A phenylalanine in a loop is the landmark of this site, on a LuxR family two-component transcriptional regulator from Loktanella salsilacus. All structures and binding outcomes here are computational predictions, not experimental measurements.

Target: MNAMTKFPQEISGLSGKRILAIDDHALFCDIIIYNLSTYGASVDSANTSEEACRKIDALPDFDLILLDYYMPNASNFDNFYKIKNAAPDAPIAFLTSSESLNMPSKANLLGASGFISKSIRPSGFIDAVGIMLAGGRFFEDTSHHANNNVKQFRCLTPREFDVLALLCEGHSNKKLGEFLSIAEATVKVHLKSIFLKIEARSRSHACMIAKDLELV

Starting binder: GERERQERRAELDLALRMRYAVFRFERKMRAAPGASPEERARIGEALREALLRADRKHEEEMRAIREA

Folding the sequences together gives this model.
């Protein structure tokens, strides 16, 4: 079989993947199921976060969860925390009709794998899902105000949070290296990265920021 | 200007608070792999409360910047 006769699922990377779509609009879920299943994905849907949690509990290990950002009876974060708690390791991407200027930034801050406009063309939707299933991140530009560089605010890594906590306890770089089982030179690299990310001018300024924000 | 710098600082603070909340949640979940449904619910509620608090603080900060 030559490349000109390949099936769509072989091209997109969706074949054999399990996806959960969560949206209170049943017709939109049907469209998602149809489009992704054409490319070989196994797609479930849920119209509430409670239904979604039951499906996650029954059949864990979804490769991707698509979550409507604005569902009834929820704040911006209520559905996210419920789904994250039920499937802590599953990548979550937000779907939205909103063109809020801060939507992609908030999705990124929460650790979402992506943000997709519901108005995206079908081919773009398939490409976005494929990127996220491959371990990538996809943050679609919102309207006329969005910047493609959604990584403008790089947040601290888990390791950097640990380093920051120990730093604020007053330990020397040498002692930090001992606690973390790494070289003192590596500690200095972490500290440089931390200071850049939180915009700290000094060690004492970094600790002040950490305490003010309750990161320690 | 000054307003733009204040807004940028508020966005950074929101990012740090939210990422820390998720980090704490993930650490607690890994530390309790056999957690009961009730224990998992408490860990999840802590995440929810932290995210809501971060969002409220951000909205208050942005309101103050806009009204200044």
């Amino acid at each position: 079989m030559n490349a000109m006769t390949k099936f769509p699922q072989e091209i997109s990377g969706l074949s054999g993947k399990r996806i959960l779509a969560i949206d209170d609009h049943a017709l939109f879920c049907d469209i998602i199921i149809y489009n992704l299943s054409t490319y070989g994905a196994s797609v479930d849907s849920a119209n509430t976060s409670e239904e979604a949690c039951r499906k996650i509990d029954a059949l864990p290990d979804f490769d991707l969860i698509l979550l409507d950002y604005y569902m009834p009876n929820a704040s911006n974060f209520d559905n996210f925390y419920k789904i994250k708690n039920a499937a802590p390791d599953a990548p979550i991407a937000f779907l939205t009709s909103s063109e809020s200027l801060n939507m992609p930034s908030k999705a990124n801050l929460l650790g979402a794998s992506g943000f997709i406009s519901k108005s995206i063309r079908p081919s773009g939707f398939i490409d976005a899902v494929g990127i996220m299933l491959a371990g990538g991140r996809f943050f679609e530009d919102t309207s006329h105000h969005a910047n493609n560089n959604v990584k403008q605010f790089r947040c601290l890594t888990p390791r950097e949070f640990d380093v920051l906590a120990l730093l604020c306890e007053g330990h020397s770089n040498k002692k930090l290296g001992e606690f973390l089982s790494i070289a003192e030179a590596t500690v200095k690299v972490h500290l440089k990265s931390i200071f850049l990310k939180i915009e700290a001018r000094s060690r004492s300024h970094a600790c002040m920021i950490a305490k003010d924000l309750e990161l320690v | 200007g000054e307003r733009e710098r204040q807004e940028r600082r508020a966005e950074l603070d929101l990012a740090l608070r939210m990422r820390y909340a998720v980090f704490r949640f993930e650490r607690k979940m890994r530390a309790a792999p056999g957690a009961s449904p009730e224990e998992r619910a408490r860990i999840g509620e802590a995440l929810r409360e932290a995210l809501l608090r971060a969002d409220r603080k951000h909205e208050e900060e942005m309101r103050a910047i806009r009204e200044a």

The 68-residue binder laid its first helix across that residue, target F153, and along target I198, L213 and F161. Its second helix lay against target F77 and Y81. Each step edited the best design so far, the baseline. Edits always name binder residues, and their contact partners belong to the target.

Step 1 was R19Y/Y20N/F23Y/R40E. On helix 1, R19, Y20 and F23 surrounded target F161, while R40 on helix 2 hydrogen-bonded to N85 through its backbone. The modelled interface deteriorated sharply. No reliable pose emerged, so disruption around F161 was only a plausible cause.

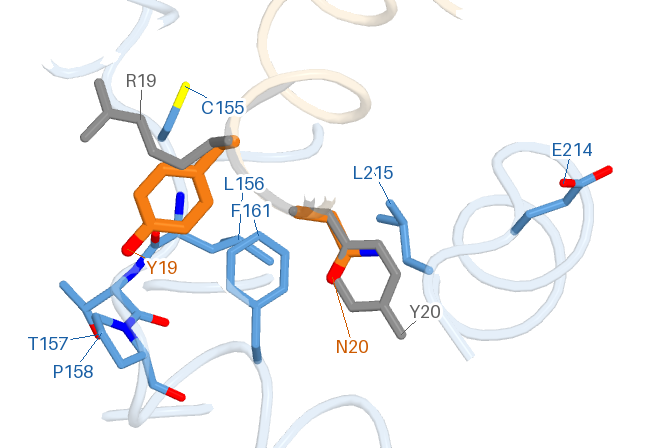
R19Y and Y20N on the earlier pose, with old side chains gray, new ones orange and target residues, including C155, F161 and L215, blue. Each close-up shows one of several predicted models, with close polar atoms joined by dashes; the discussion ignores those that don't recur across predictions.

Step 2, L14Q/F25L/E26M/R40W, changed L14, which grazed L109; F25, which rested on K84 and N85; E26, salt-bridged to K84; and R40. It was predicted to be strongly deleterious. The binder could not be placed with confidence, and the lost charge pair was one suspect among several.

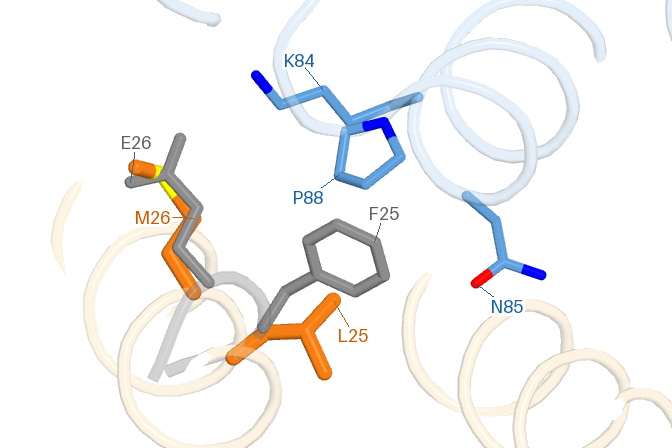
E26M and F25L on the earlier pose, near target K84 and N85.

In step 3, L12I/Y20D/E45W/L51K, L12 had nestled against F153, I198 and E199, and Y20 against F161 and L215. On helix 2, E45 brushed Y81 and L51 covered F77 and L110. The predicted effect was heavily negative, with no trustworthy pose. Putting charges against two hydrophobic patches may have been costly.

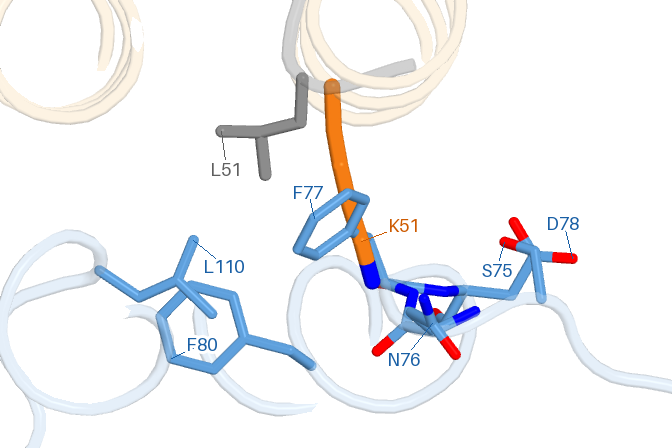
L51K on the earlier pose, beside target F77 and L110.

Step 4, D13K/E26H/R48W/D55L, replaced D13, which lay on L213, along with E26, R48 and D55, which formed salt bridges with K84, D78 and K106, respectively. By the model, the variant was far less likely to bind. Its placement was uncertain, though giving up those charge pairs together could have contributed.

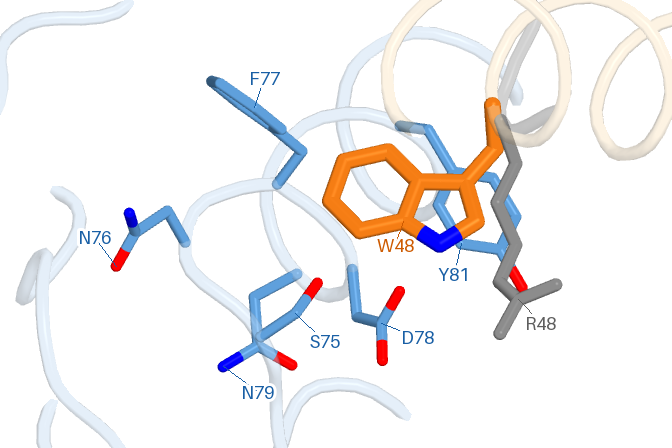
R48W on the earlier pose, near target D78 and Y81.

Step 5 was A15S/R19Q, both on helix 1, where A15 touched L109 and R19 lay along C155 and F161. The modelled interface improved, and this became the baseline. In a shifted pose, S15 met F153, while Q19 kept the arginine's packing and hydrogen-bonded to the backbone of L156. That bond was an attractive explanation, although neither edit was tested alone. Binder Y20 gained E214 but lost its backbone bond to L215.

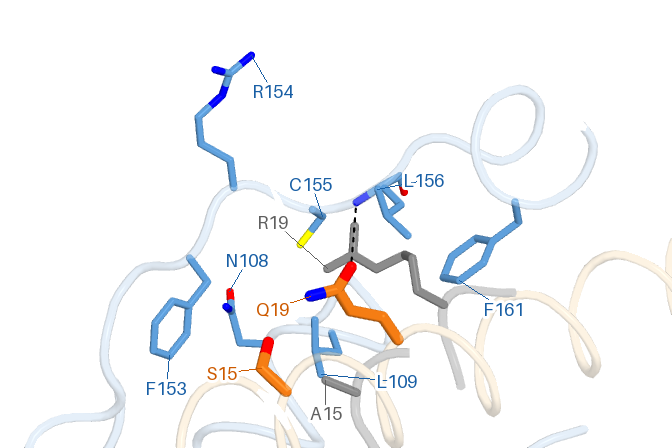
R19Q and A15S, with target L109, F153, C155, L156 and F161.

Step 6, D13I/Y20M, altered the residue on L213 and the tyrosine spanning F161, E214 and L215. The pair was predicted to be very harmful. I13 scarcely reached I209 and L213, M20 no longer met E214, and binder L12 slipped off F153. A flexible methionine may have been a poor substitute for a broad ring.

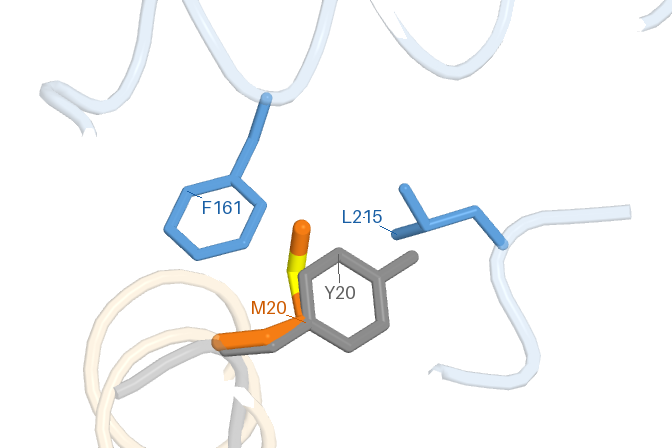
Y20M beside target F161 and L215, with the old binder laid onto the new pose.

Step 7, D13Y/S15E, revisited D13 on L213 along with S15 on F153. The modelled interface deteriorated badly. Y13 packed against I209 and L213, and E15 formed a salt bridge with R154, but binder E11 and L12 both left F153. The new contacts apparently did not make up for that displacement.

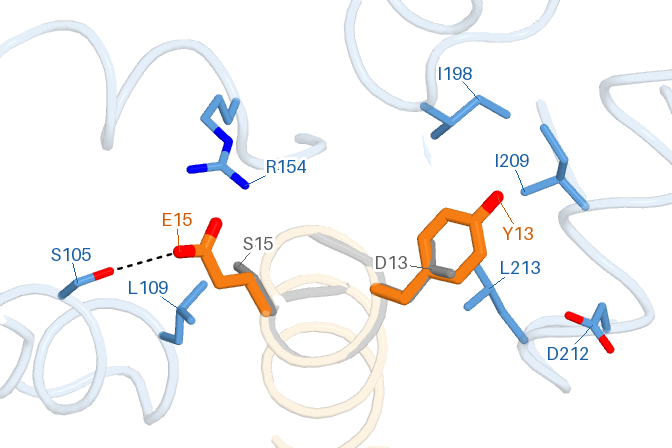
D13Y and S15E, with target R154, I209 and L213.

Step 8 combined E11N/S15D/F23V/L51I. E11 had contacted K151 and F153, S15 also F153, F23 both P158 and F161, and L51 both F77 and K106. The predicted effect was negative. V23 kept its partners, but N11 moved to L101, D15 only skimmed K106 and I51 switched to L110. Binder L12 again left F153, which may have mattered.

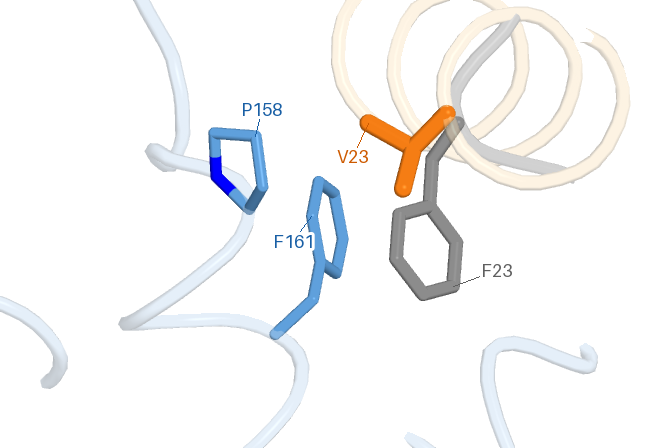
F23V against target P158 and F161.

Step 9, L12F/E45W/L47F/L51F, put aromatics in place of L12, on F153, I198 and E199; E45, just touching A74; and L47 and L51, both on F77. It was predicted to be severely deleterious. F12 held I198 but traded F153 and E199 for R154, and none of the new helix 2 rings made lasting contact. The extra bulk probably did not fit.

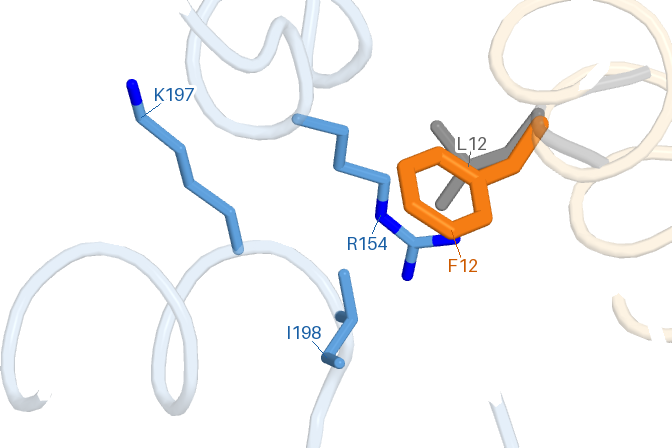
L12F near target R154, K197 and I198.

Step 10 was L16Q/Y20D/V22I/M29A. L16 had sat on I198 and L213, Y20 on F161, E214 and L215, V22 on L109, and M29 on Y81. The model rated this variant much less likely to bind and found no dependable pose. Polar groups at 16 and 20 would plausibly suit those greasy surfaces poorly.

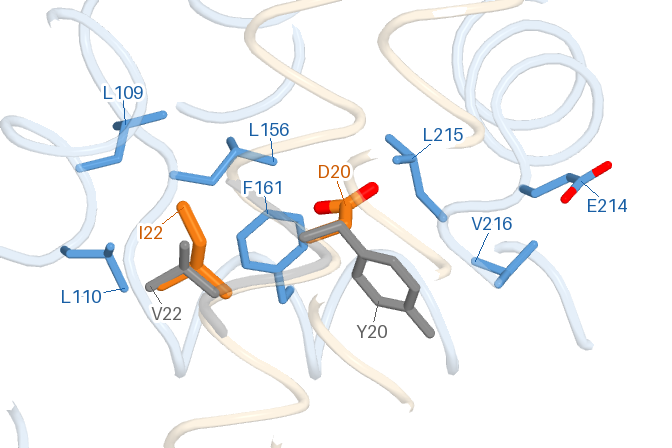
V22I and Y20D on the earlier pose, near target L109, F161 and L215.

Step 11, R9K/L47F, changed R9, hydrogen-bonded to the backbone of I198, and L47, resting on F77. The pair was predicted to be roughly neutral, and the baseline stayed. K9 made no persistent contact and F47 only brushed Y81, suggesting that neither original contact was essential.

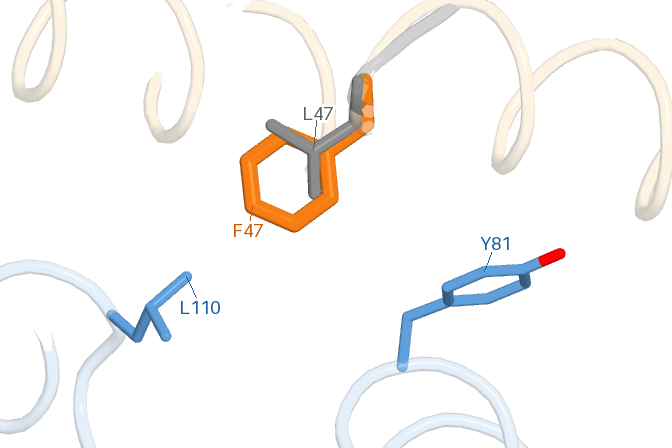
L47F near target Y81 and L110.

Step 12 was E11W/V22L/R40H/D55E. E11 lay against K151 and F153, V22 touched L109, R40 grazed D78 and K82, and D55 bonded to N102 and K106. The set was predicted to be beneficial, and all four edits were carried forward. W11 spanned L109, N149 and F153, whereas L22, H40 and E55 hardly touched the target. The large indole, bridging a target helix and loop, seemed the likeliest contributor, but no variant isolated it.

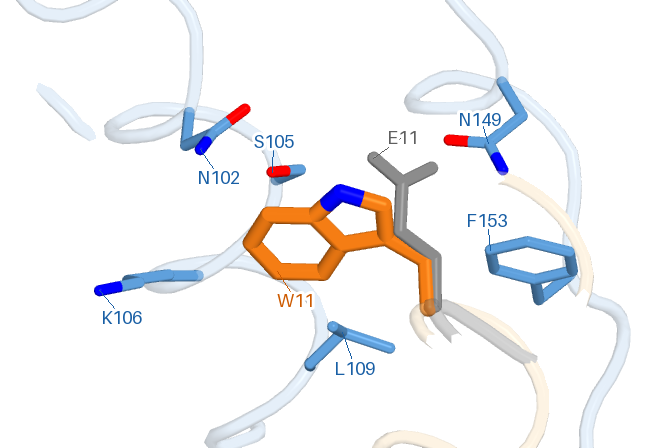
E11W among target L109, N149 and F153.

In step 13, L16Q/M18R/L51Q/E55D, L16 had covered I198 and L213, M18 lay on L109 and L110, L51 sat on F77 and Y81, and E55 skimmed N76 and F77. The modelled interface deteriorated greatly. Q16 found backbone hydrogen bonds to R154, L156 and K197, but R18 merely grazed S119, and Q51 and D55 had no stable partners. The polar bonds seemingly could not replace the lost hydrophobic packing.

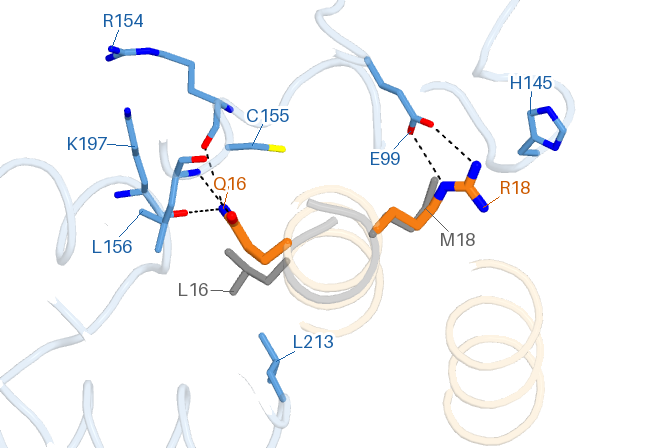
L16Q and M18R, with target residues including R154, L156, K197 and L213.

Step 14, W11T/Q19I/Y20I/F23V, replaced the tryptophan on F153 and the trio around F161, including the glutamine bonded to L156. The predicted effect was strongly negative, and the pose was unresolved. These short, β-branched residues offer less surface and tend to favor helices less, and either could have hurt.

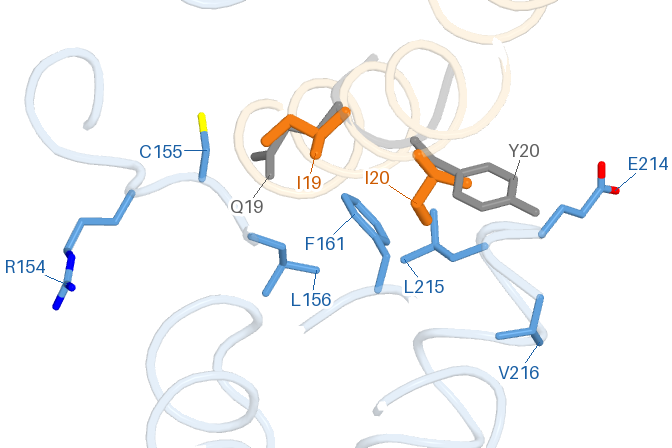
Q19I and Y20I on the earlier pose, near target L156, F161 and L215.

Step 15, R9K/W11I/L12F/R27A, changed R9 at the I198 backbone, W11 and L12 on F153, and R27, salt-bridged to D162. It was predicted to be highly harmful, with no credible placement. Since R9K had been tolerated in step 11, suspicion fell on the other edits.

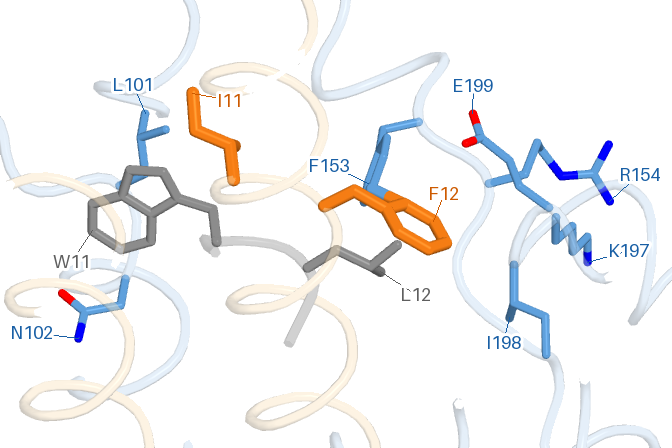
L12F and W11I, with target F153, I198 and E199.

Step 16 was F23R/L52D, where F23 packed against P158 and F161 and L52, on helix 2, brushed Y81. By the model, the variant was less likely to bind. Yet R23 kept both partners and added a salt bridge to D162, and D52 paired with K106. The contacts did not explain the decline.

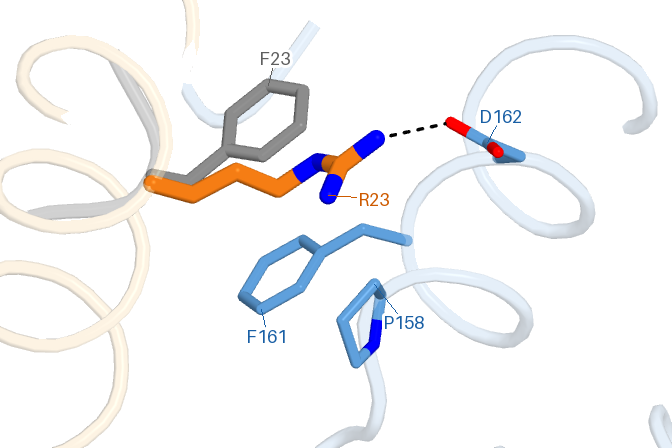
F23R beside target P158, F161 and D162.

Step 17, R8D/Q19D, changed R8, which lay on N149 and F153 and paired with E199, and Q19, bonded to the L156 backbone. The modelled interface deteriorated steeply. D8 lost the salt bridge, D19 kept its packing but lost the hydrogen bond, and binder W11 came off F153. Aspartate is shorter than either residue and normally cannot donate a side-chain hydrogen bond, which may explain the losses.

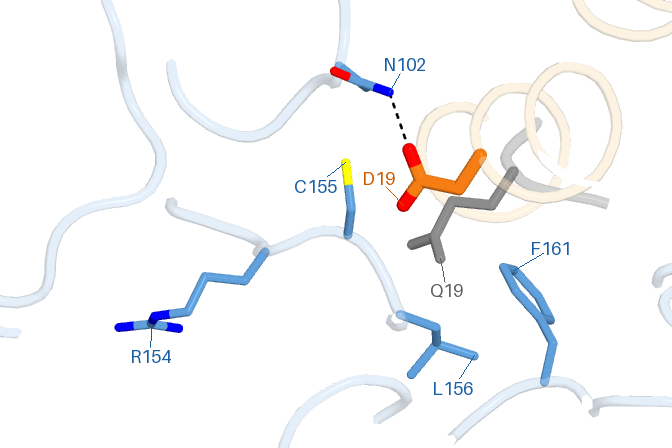
Q19D near target C155, L156 and F161.

The best design came from step 12 and carried E11W/A15S/R19Q/V22L/R40H/D55E. Its modelled interface was confident and greatly improved over the start.

Final binder: GERERQERRAWLDLSLRMQYALFRFERKMRAAPGASPEEHARIGEALREALLRAERKHEEEMRAIREA

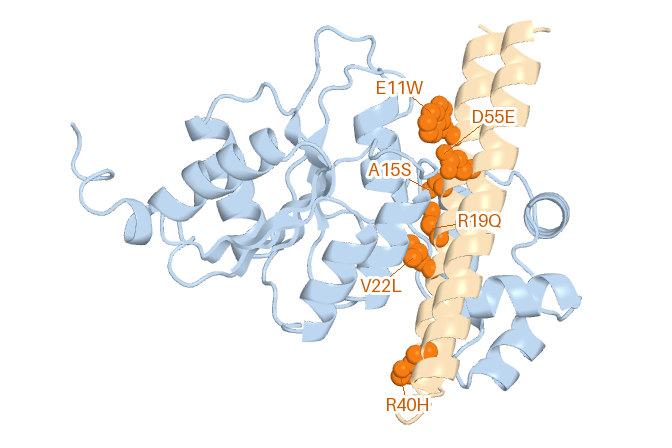
The final complex, with the target pale blue, the binder pale orange and side chains that differ from the start as orange spheres.

For this target, the predictions favored an interface carried mainly by helix 1, although edits always came in groups, so individual preferences remain inferences. Around target F153, they favored a large aromatic at binder position 11, leucine at 12 and an arginine at 8 that reaches E199. In the middle, they favored a small residue at 15, with hydrophobic side chains at 16 for I198 and L213 and at 18 for L109 and L110. Around target F161, the preferred set was glutamine at 19 to bond with the L156 backbone, tyrosine at 20, phenylalanine at 23 and an arginine at 27 facing D162. Helix 2 contributed R48 on Y81 and L51 on F77 and Y81, while positions 9 and 47 appeared more forgiving.

The predictions disfavored polar replacements at 16 and 51, smaller residues at 20, acids at 15 and 19, extra bulk at 12, and changes that pulled the binder off F153. New salt bridges or hydrogen bonds did not rescue the modelled binding of variants that gave up hydrophobic packing.